# Changing a minibinder against a Hymenobacter PepSY-like protein

The target is the beta-lactamase-inhibitor-like PepSY-like domain-containing protein from Hymenobacter.

Target sequence: MDILNMKRIVALLFCCALTSHLYAQTYLAKNAMRTREIPVPKNVVKKFKRTYPNAHIDSCYVYGNVEAKEEHYMFYSRQQNRVLNVAFDRHCAFTESKTEISIEELPIALQKTISQNSFHAESIGKVFKLVGSRRKNEIEYLVECFTNYQGNQLKIPMYFNAAGFGANPGFR

Starting binder: MIKSLEEAKERAKQAKTPEELLELLDLVKQFAVAEGVDEEEAEKEVERLFDEVSKKHNFFIFKV

The two are predicted to dock like this:
Amino acid sequence: MDILNMKRIVALLFCCALTSHLYAQTYLAKNAMRTREIPVPKNVVKKFKRTYPNAHIDSCYVYGNVEAKEEHYMFYSRQQNRVLNVAFDRHCAFTESKTEISIEELPIALQKTISQNSFHAESIGKVFKLVGSRRKNEIEYLVECFTNYQGNQLKIPMYFNAAGFGANPGFR
Amino acid sequence: MIKSLEEAKERAKQAKTPEELLELLDLVKQFAVAEGVDEEEAEKEVERLFDEVSKKHNFFIFKV
Repeated sequence: MDILNMKRIVALLFCCALTSHLYAQTYLAKNAMRTREIPVPKNVVKKFKRTYPNAHIDSCYVYGNVEAKEEHYMFYSRQQNRVLNVAFDRHCAFTESKTEISIEELPIALQKTISQNSFHAESIGKVFKLVGSRRKNEIEYLVECFTNYQGNQLKIPMYFNAAGFGANPGFR
Repeated sequence: MIKSLEEAKERAKQAKTPEELLELLDLVKQFAVAEGVDEEEAEKEVERLFDEVSKKHNFFIFKV
């Protein structure tokens, strides 16, 4: 096993964290830039802090093709104990966000879909509003659904549009 | 709702953001382990999918 394969194996081991949000933050924090110790452009940090003055930044990482100057800076943060993950490009333009909201903040049609539970979840976890350029600037929602699969509890991310119909990441 | 390992893999290949990819790869591992796949083998499959999707979309550039 060469060093490159070992680094990839180590990076992927942290994808098994307790929750999918925590998995993402744990994995990225181990393998990406840290906000407090790694140089993130000061203008990008200032943009985040001006936009979200009450948020606590947990970490920041860069992704995208830095050599092609297509890098994005993702801030993992919390505001009032709710998840607030926001990305800006190298020019401080907003590119995407994942924000935790309550079920009551969902579109009414989606609230109805969830209450009908036609997808048979045992329980509902956190709910997120998703915005971003890779979603053609459409708003989508992520609902964490817990289910039993062969005696094991799984946390399944379900994606919906505002009308309460399922959204497939590739279908958009 | 995603109902199987194969469906989870297919959805992960269609992820549009790094956060979606990591979310769906976590689900792939959950299904594989629940179906009795050895954890090391499940991690190898997750790594293969991560590399495939990241290369296709240029999702991850790790800075030291």

Structures and binding changes alike are computer predictions, not laboratory measurements.

## Asp26Glu + Asn58Gly

Q: The starting binder is the first incumbent, the design to beat. Its Asp26, in helix 2, rests on target Tyr23, and its loop residue Asn58 grazes target Gly64 and Asn65. What does Asp26Glu + Asn58Gly do?

A: Predicted affinity is essentially unchanged, so the incumbent stays. Glu26 has no stable partner, while Gly58 forms a backbone hydrogen bond with target Val66. The loss and gain may cancel.

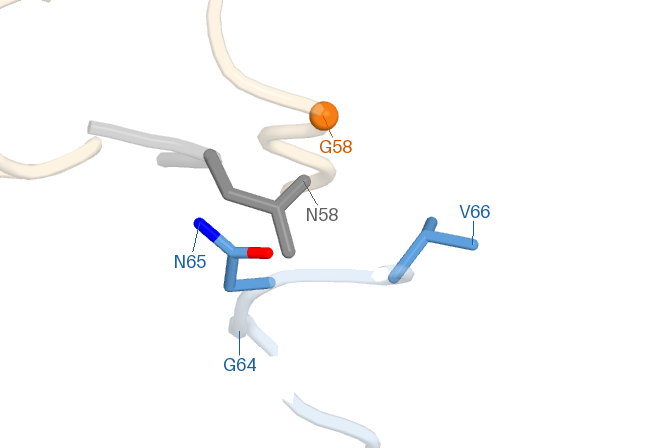
Asn58Gly beside target Gly64, Asn65 and Val66, with the old side chain gray, the new residue orange and the target blue. Each close-up shows one of several predicted models, with close polar atoms joined by dashes; a bond that most other predictions lack is treated as absent in the text.

## Leu27Arg + Phe31Thr

Q: In helix 2, Leu27 lies against target Ile156 and Pro157, and Phe31 against target Tyr149 and Leu154. How does Leu27Arg + Phe31Thr fare?

A: Predicted affinity decreases sharply, and the variant is dropped. It cannot be placed reliably on the target. A charge and a small polar side chain probably suit this greasy patch poorly.

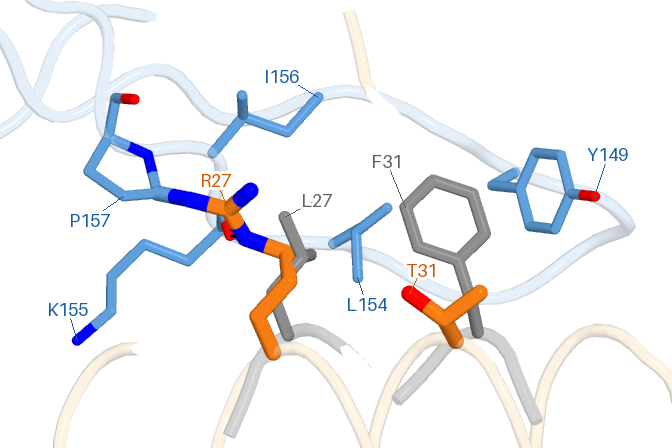
Leu27Arg + Phe31Thr with target Tyr149, Leu154, Ile156 and Pro157.

## Lys16Phe + Glu19Ile + Phe62Gln

Q: Loop residue Lys16 touches target Pro169, Glu19 in helix 2 hydrogen-bonds to target Tyr76, and Phe62 in the binder's tail has no regular partner. What follows from these changes?

A: The incumbent stays, as predicted affinity decreases. The binder shifts, Phe16 makes only glancing contact, and Ile19 trades target Tyr76 for Tyr63. Gln62 gains hydrogen bonds to the backbone of target Ile38 and Val62, but losing the glutamate may outweigh them.

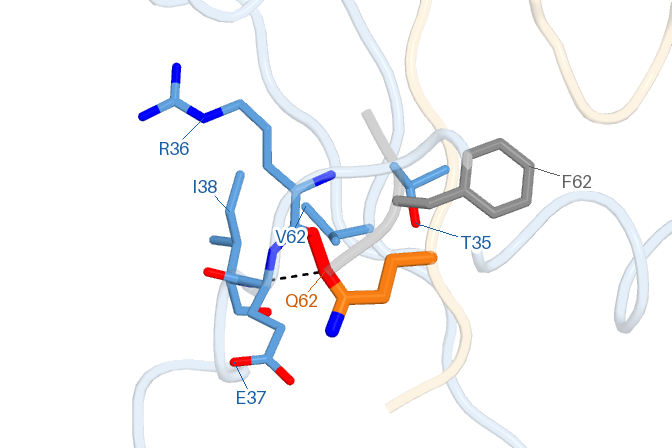
Phe62Gln near target Thr35, Glu37, Ile38 and Val62, with the old binder overlaid on the new pose.

## Leu24Trp + Glu35Asp

Q: In helix 2, Leu24 brushes target Pro157 and Pro169, while Glu35 touches and hydrogen-bonds to target Tyr149. What happens with Leu24Trp + Glu35Asp?

A: Predicted affinity increases, making this variant the incumbent. In a shifted pose, Trp24 lies against target Pro157 and Tyr159, and Asp35 keeps the bond to target Tyr149. The broad ring plausibly covers surface that leucine hardly reaches, though neither change is tested alone.

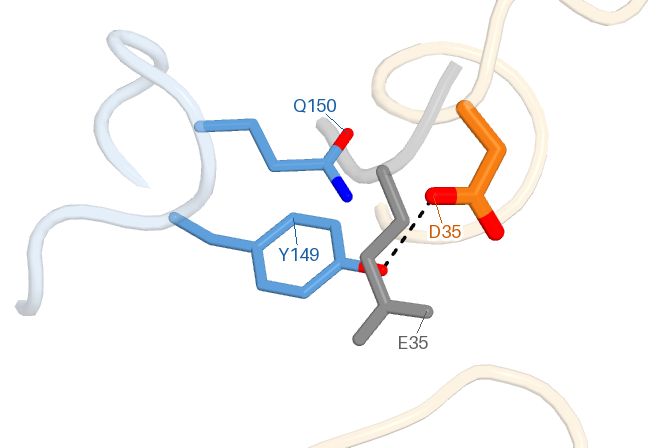
Glu35Asp beside target Tyr149 and Gln150.

## Phe59Ser + Val64Thr

Q: In the tail, Phe59 skims target Gly64. Val64 contacts target Pro39, Val40, Tyr61 and Val62, and pairs backbones with target Cys60. What does Phe59Ser + Val64Thr bring?

A: Both changes are kept because predicted affinity increases. The pose moves, Ser59 takes over a backbone hydrogen bond to target Gly64 from binder Phe60, and binder Phe50 meets target Tyr27 and Leu28. Thr64 has no lasting contact, so the benefit may come from the overall repositioning.

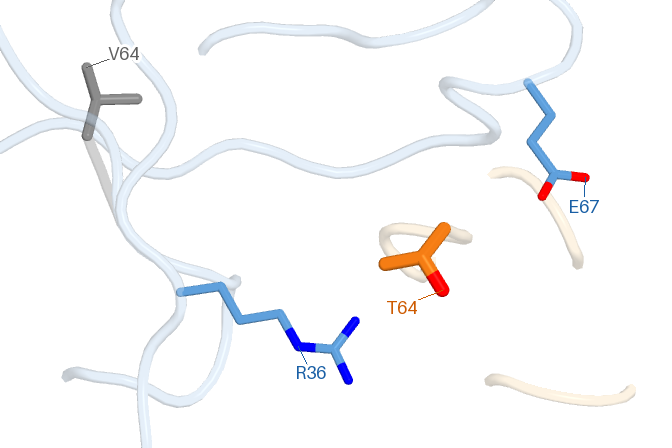
Val64Thr with target Arg36 and Glu67, the old binder overlaid on the new pose.

## Thr17Asn + Pro18Trp + Phe62Tyr

Q: Loop residue Thr17 grazes target Glu96 and Arg134, Pro18 starts helix 2 against target Tyr63, and Phe62 lacks a stable contact. How does this variant compare?

A: Predicted affinity increases, and it becomes the incumbent. The binder shifts, Asn17 hydrogen-bonds to the backbone of target Ser133, and Trp18 rests on target Tyr63. Tyr62 nestles among target Thr35, Ile38, Val62 and Val66, pairing backbones with Val62 and bonding to the backbone of Val66. Its hydroxyl may anchor the tail, although credit cannot be divided among the changes.

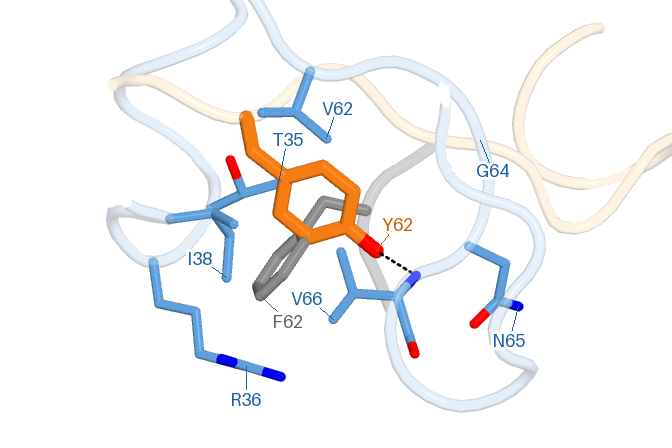
Phe62Tyr among target Thr35, Ile38, Val62 and Val66, with the old binder overlaid on the new pose.

## Glu19His + Leu25Ala

Q: Glu19 sits against target Met74 and Tyr76, hydrogen-bonding to the latter. Leu25, also in helix 2, has no consistent target contact. What does Glu19His + Leu25Ala do?

A: Predicted affinity decreases, so neither change is kept. His19 touches target Tyr63 and Met74 without the hydrogen bond, and Ala25 stays off the target. Losing the acid may matter, as might weaker packing within the binder.

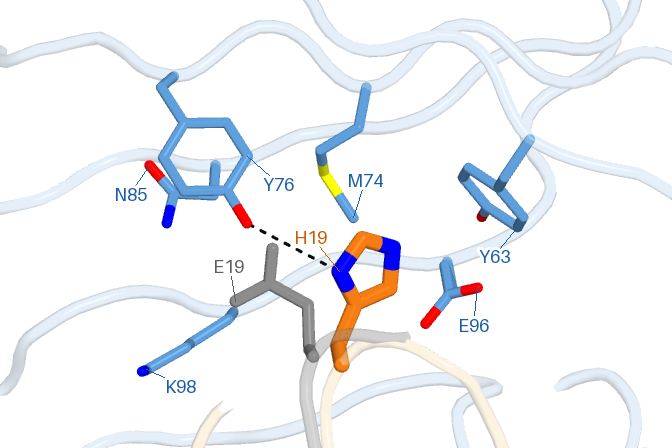
Glu19His with target Tyr63, Met74, Tyr76 and Lys98.

## Glu19His + Glu23Gln

Q: Glu19 bonds to target Tyr76. One helical turn along, Glu23 forms a salt bridge with target Lys98 and touches target Leu142 and Pro157. What if both are replaced?

A: The incumbent holds, since predicted affinity decreases. Gln23 keeps the packing but loses the salt bridge, while His19 meets target Met74, Asn85, Glu96 and Lys98. Removing two acids near a lysine probably weakens electrostatic attraction.

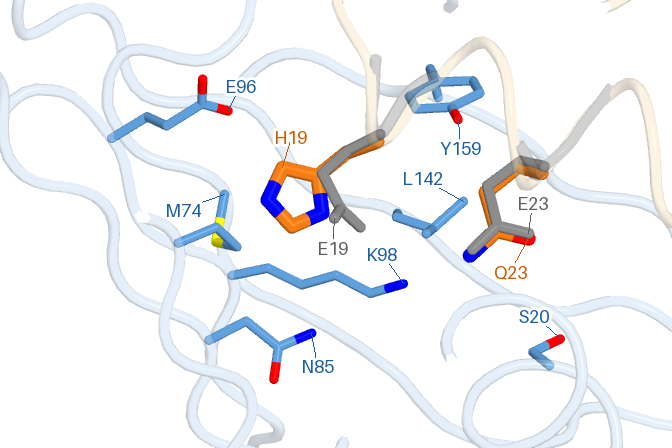
Glu19His + Glu23Gln with target Met74, Asn85, Glu96, Lys98 and Leu142.

## Glu19His + Leu25Ala + Lys29Val

Q: Glu19 contacts target Met74 and Tyr76, Leu25 has no regular target partner, and Lys29 in helix 2 brushes target Tyr23. How do these changes fare together?

A: Predicted affinity decreases and the variant is set aside. In the shifted pose, Val29 grazes target Gln25, and binder Glu43 and Glu47 lose their salt bridges to target Lys30. His19 does hydrogen-bond to target Tyr76, suggesting that this bond alone is insufficient.

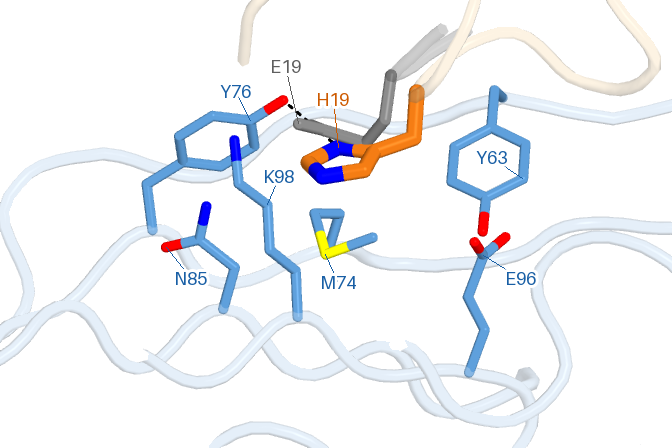
Glu19His beside target Met74, Tyr76 and Lys98.

## Leu22Met + Ser59Leu

Q: Leu22 in helix 2 rests on target Leu28, and Ser59 on target Gly64. What comes of Leu22Met + Ser59Leu?

A: A decrease in predicted affinity leaves the incumbent in place. Met22 only skims target Leu28, Leu59 reaches target Asn65 and Phe171, and binder Glu19 trades its packing for a salt bridge to target Lys98. The longer side chains may disturb the fit.

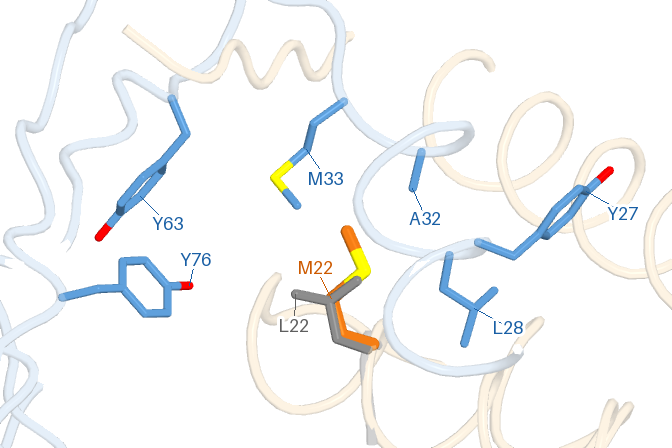
Leu22Met with target Tyr27, Leu28, Ala32 and Met33.

## Glu19His + Lys44Arg

Q: Glu19 bonds to target Tyr76, whereas Lys44 in helix 3 has no lasting target contact. What is the effect of Glu19His + Lys44Arg?

A: Predicted affinity decreases, and the pair is discarded. His19 touches target Met74 and Glu96 but leaves Tyr76. Arg44 conserves the charge and still lacks a target partner, making position 19 the likelier cause.

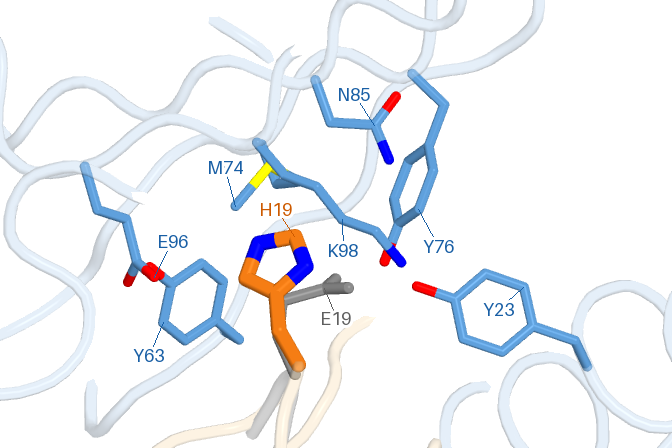
Glu19His near target Met74, Tyr76 and Glu96.

## Glu19His + His57Lys

Q: His57 ends helix 3 without a stable target contact, while Glu19 lies on target Met74 and Tyr76. How does Glu19His + His57Lys compare?

A: The variant is not kept, as predicted affinity decreases. Lys57 finds no partner, and His19 hydrogen-bonds to target Glu96 in a shifted pose. Its new contacts apparently cannot offset losing the acid and the binder's salt bridges to target Lys30.

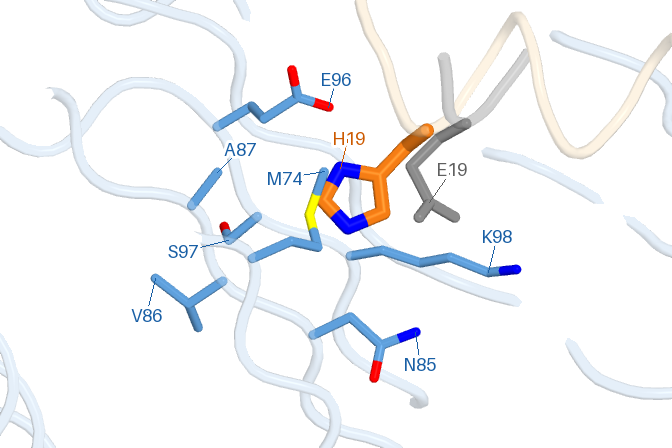
Glu19His among target Met74, Asn85, Glu96, Ser97 and Lys98.

## Glu19His + Leu22Met

Q: Glu19 engages target Tyr76, and nearby Leu22 touches target Leu28. What does Glu19His + Leu22Met give?

A: Predicted affinity decreases, and the incumbent remains. His19 hydrogen-bonds to target Lys98, and Met22 moves to target Ala24. Both abandon their former partners, which presumably offer a better fit.

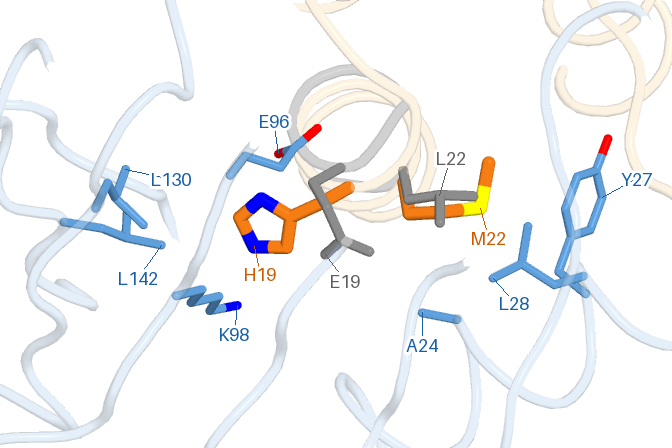
Glu19His + Leu22Met with target Ala24, Leu28 and Lys98.

## Arg11Ile + Tyr62Met

Q: Arg11 in helix 1 has no consistent target contact. Tyr62 fits among target Thr35, Ile38, Val62 and Val66. What happens with Arg11Ile + Tyr62Met?

A: Neither change survives, because predicted affinity decreases. Ile11 stays off the target, and Met62 merely brushes target Arg34. Binder Ile61 and Lys63 lose their backbone hydrogen bonds, suggesting that tyrosine holds its neighbours in place.

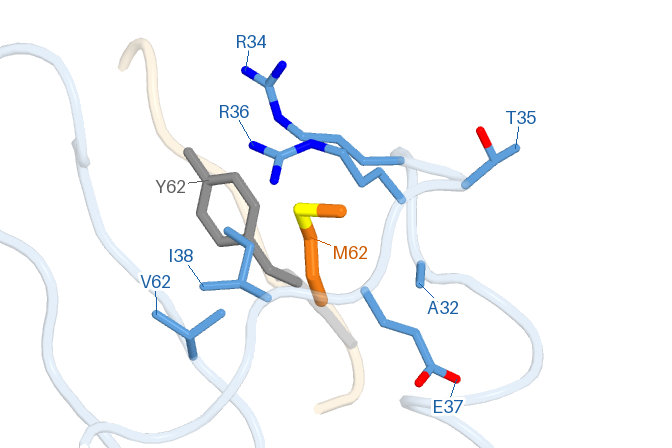
Tyr62Met near target Arg34, Thr35, Ile38 and Val62.

## Glu20Ile + Glu23Lys

Q: Glu20 and Glu23 in helix 2 form salt bridges with target Arg134 and Lys98, respectively. What does Glu20Ile + Glu23Lys do?

A: Predicted affinity decreases steeply, and the variant is rejected. Both bridges vanish, with Ile20 touching target Arg172 and Lys23 grazing target Tyr159. The drop exceeds that of the variant containing Gln23, consistent with repulsion from target Lys98, though the accompanying changes differ.

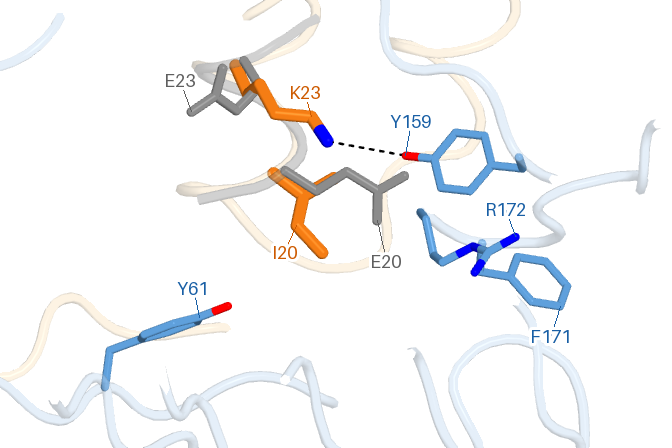
Glu20Ile + Glu23Lys near target Tyr159 and Arg172, with the old binder overlaid on the new pose.

## Asp35Asn + Tyr62Gln

Q: Asp35 hydrogen-bonds to target Tyr149, and Tyr62 to the backbone of target Val62 and Val66. How do two amide side chains fare here?

A: Predicted affinity decreases, so the incumbent stands. Asn35 preserves its contacts, but Gln62 has no stable partner, and the shifted binder loses its bridges to target Lys30. The missing tyrosine is the likelier explanation.

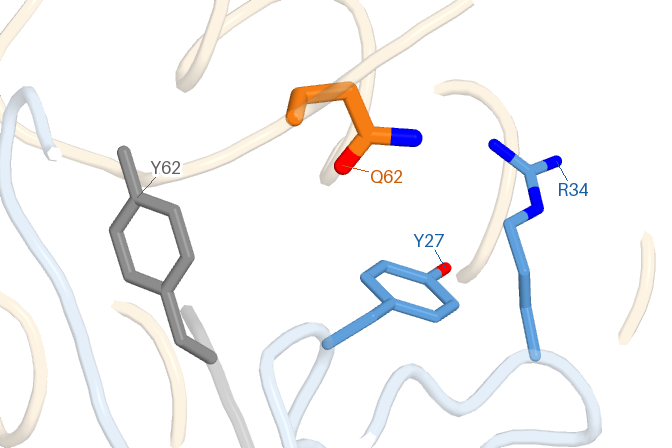
Tyr62Gln with target Tyr27 and Arg34, the old binder overlaid on the new pose.

## Arg11Glu + Phe31Leu + Tyr62Met

Q: Arg11 has no regular target partner, Phe31 lies on target Tyr149 and Leu154, and Tyr62 bonds to target Val62 and Val66. What follows from changing all three?

A: The changes are dropped, as predicted affinity decreases. The pose moves, Glu11 skims target Phe171, and Leu31 retains both partners. Met62 leaves the tyrosine's site for target Glu70, again suggesting a lost tail anchor.

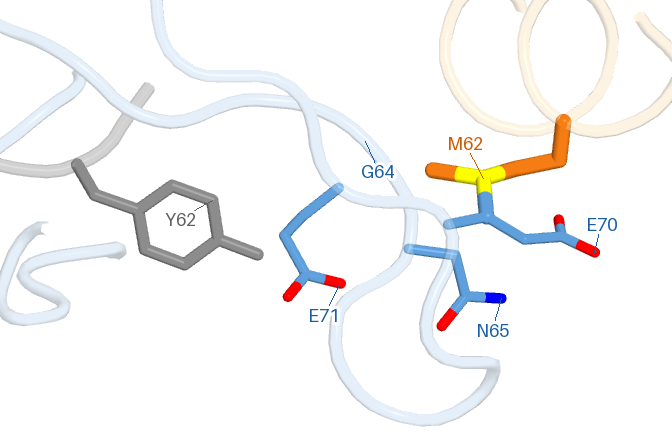
Tyr62Met near target Gly64, Asn65 and Glu70, with the old binder overlaid on the new pose.

## Trp18Pro + Asp35Glu + Ser59Trp

Q: Trp18 touches target Tyr63, Asp35 bonds to target Tyr149, and Ser59 rests on target Gly64. What results from restoring two starting residues and adding Trp59?

A: Predicted affinity decreases, and the incumbent is retained. Pro18 and Glu35 keep the same partners, so their contacts do not explain the result. Trp59 only grazes target Gly64 and Asn65, and may be too bulky for that loop.

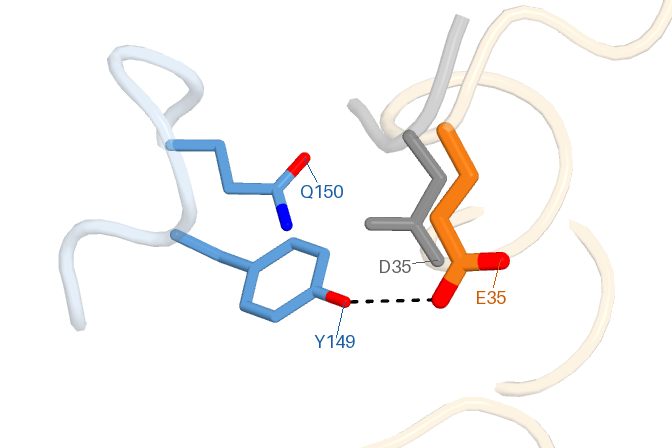
Asp35Glu beside target Tyr149 and Gln150.

## The resulting binder and what the target favors

The best design is the incumbent established by Thr17Asn + Pro18Trp + Phe62Tyr, which also carries Leu24Trp + Glu35Asp and Phe59Ser + Val64Thr. Its predicted affinity is far above the starting binder's, and its interface is modelled with confidence.

Final binder: MIKSLEEAKERAKQAKNWEELLEWLDLVKQFAVADGVDEEEAEKEVERLFDEVSKKHNSFIYKT

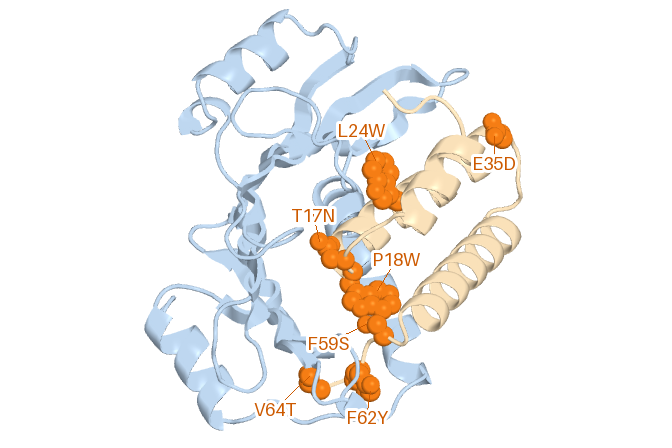
The final complex, with the target pale blue, the binder pale orange and side chains that differ from the start as orange spheres.

The predictions favor acids early in helix 2: Glu19 against target Met74 and Tyr76, Glu20 facing target Arg134, and Glu23 facing target Lys98. Further along, they favor hydrophobic side chains, with Trp24, Leu27 and Phe31 covering target Tyr149, Leu154, Ile156, Pro157 and Tyr159. Trp18 and Leu22 add packing against target Tyr63 and Leu28. At position 35, aspartate, glutamate and asparagine all hydrogen-bond to target Tyr149.

In the tail, the predictions favor a small serine at 59 and a tyrosine at 62, which appears to secure neighbouring backbone hydrogen bonds. Helix 3 offers Glu43 and Glu47 to target Lys30 and Asp51 to target Arg34, though no variant changes these residues.

The predictions disfavor variants with histidine or isoleucine at 19, loss of the acids at 20 and 23, methionine at 22, polar residues at 27 and 31, bulk at 59, or replacement of Tyr62. Every variant combines changes, so these preferences are inferences, best supported at positions 19 and 62, where the pattern recurs with different accompanying changes.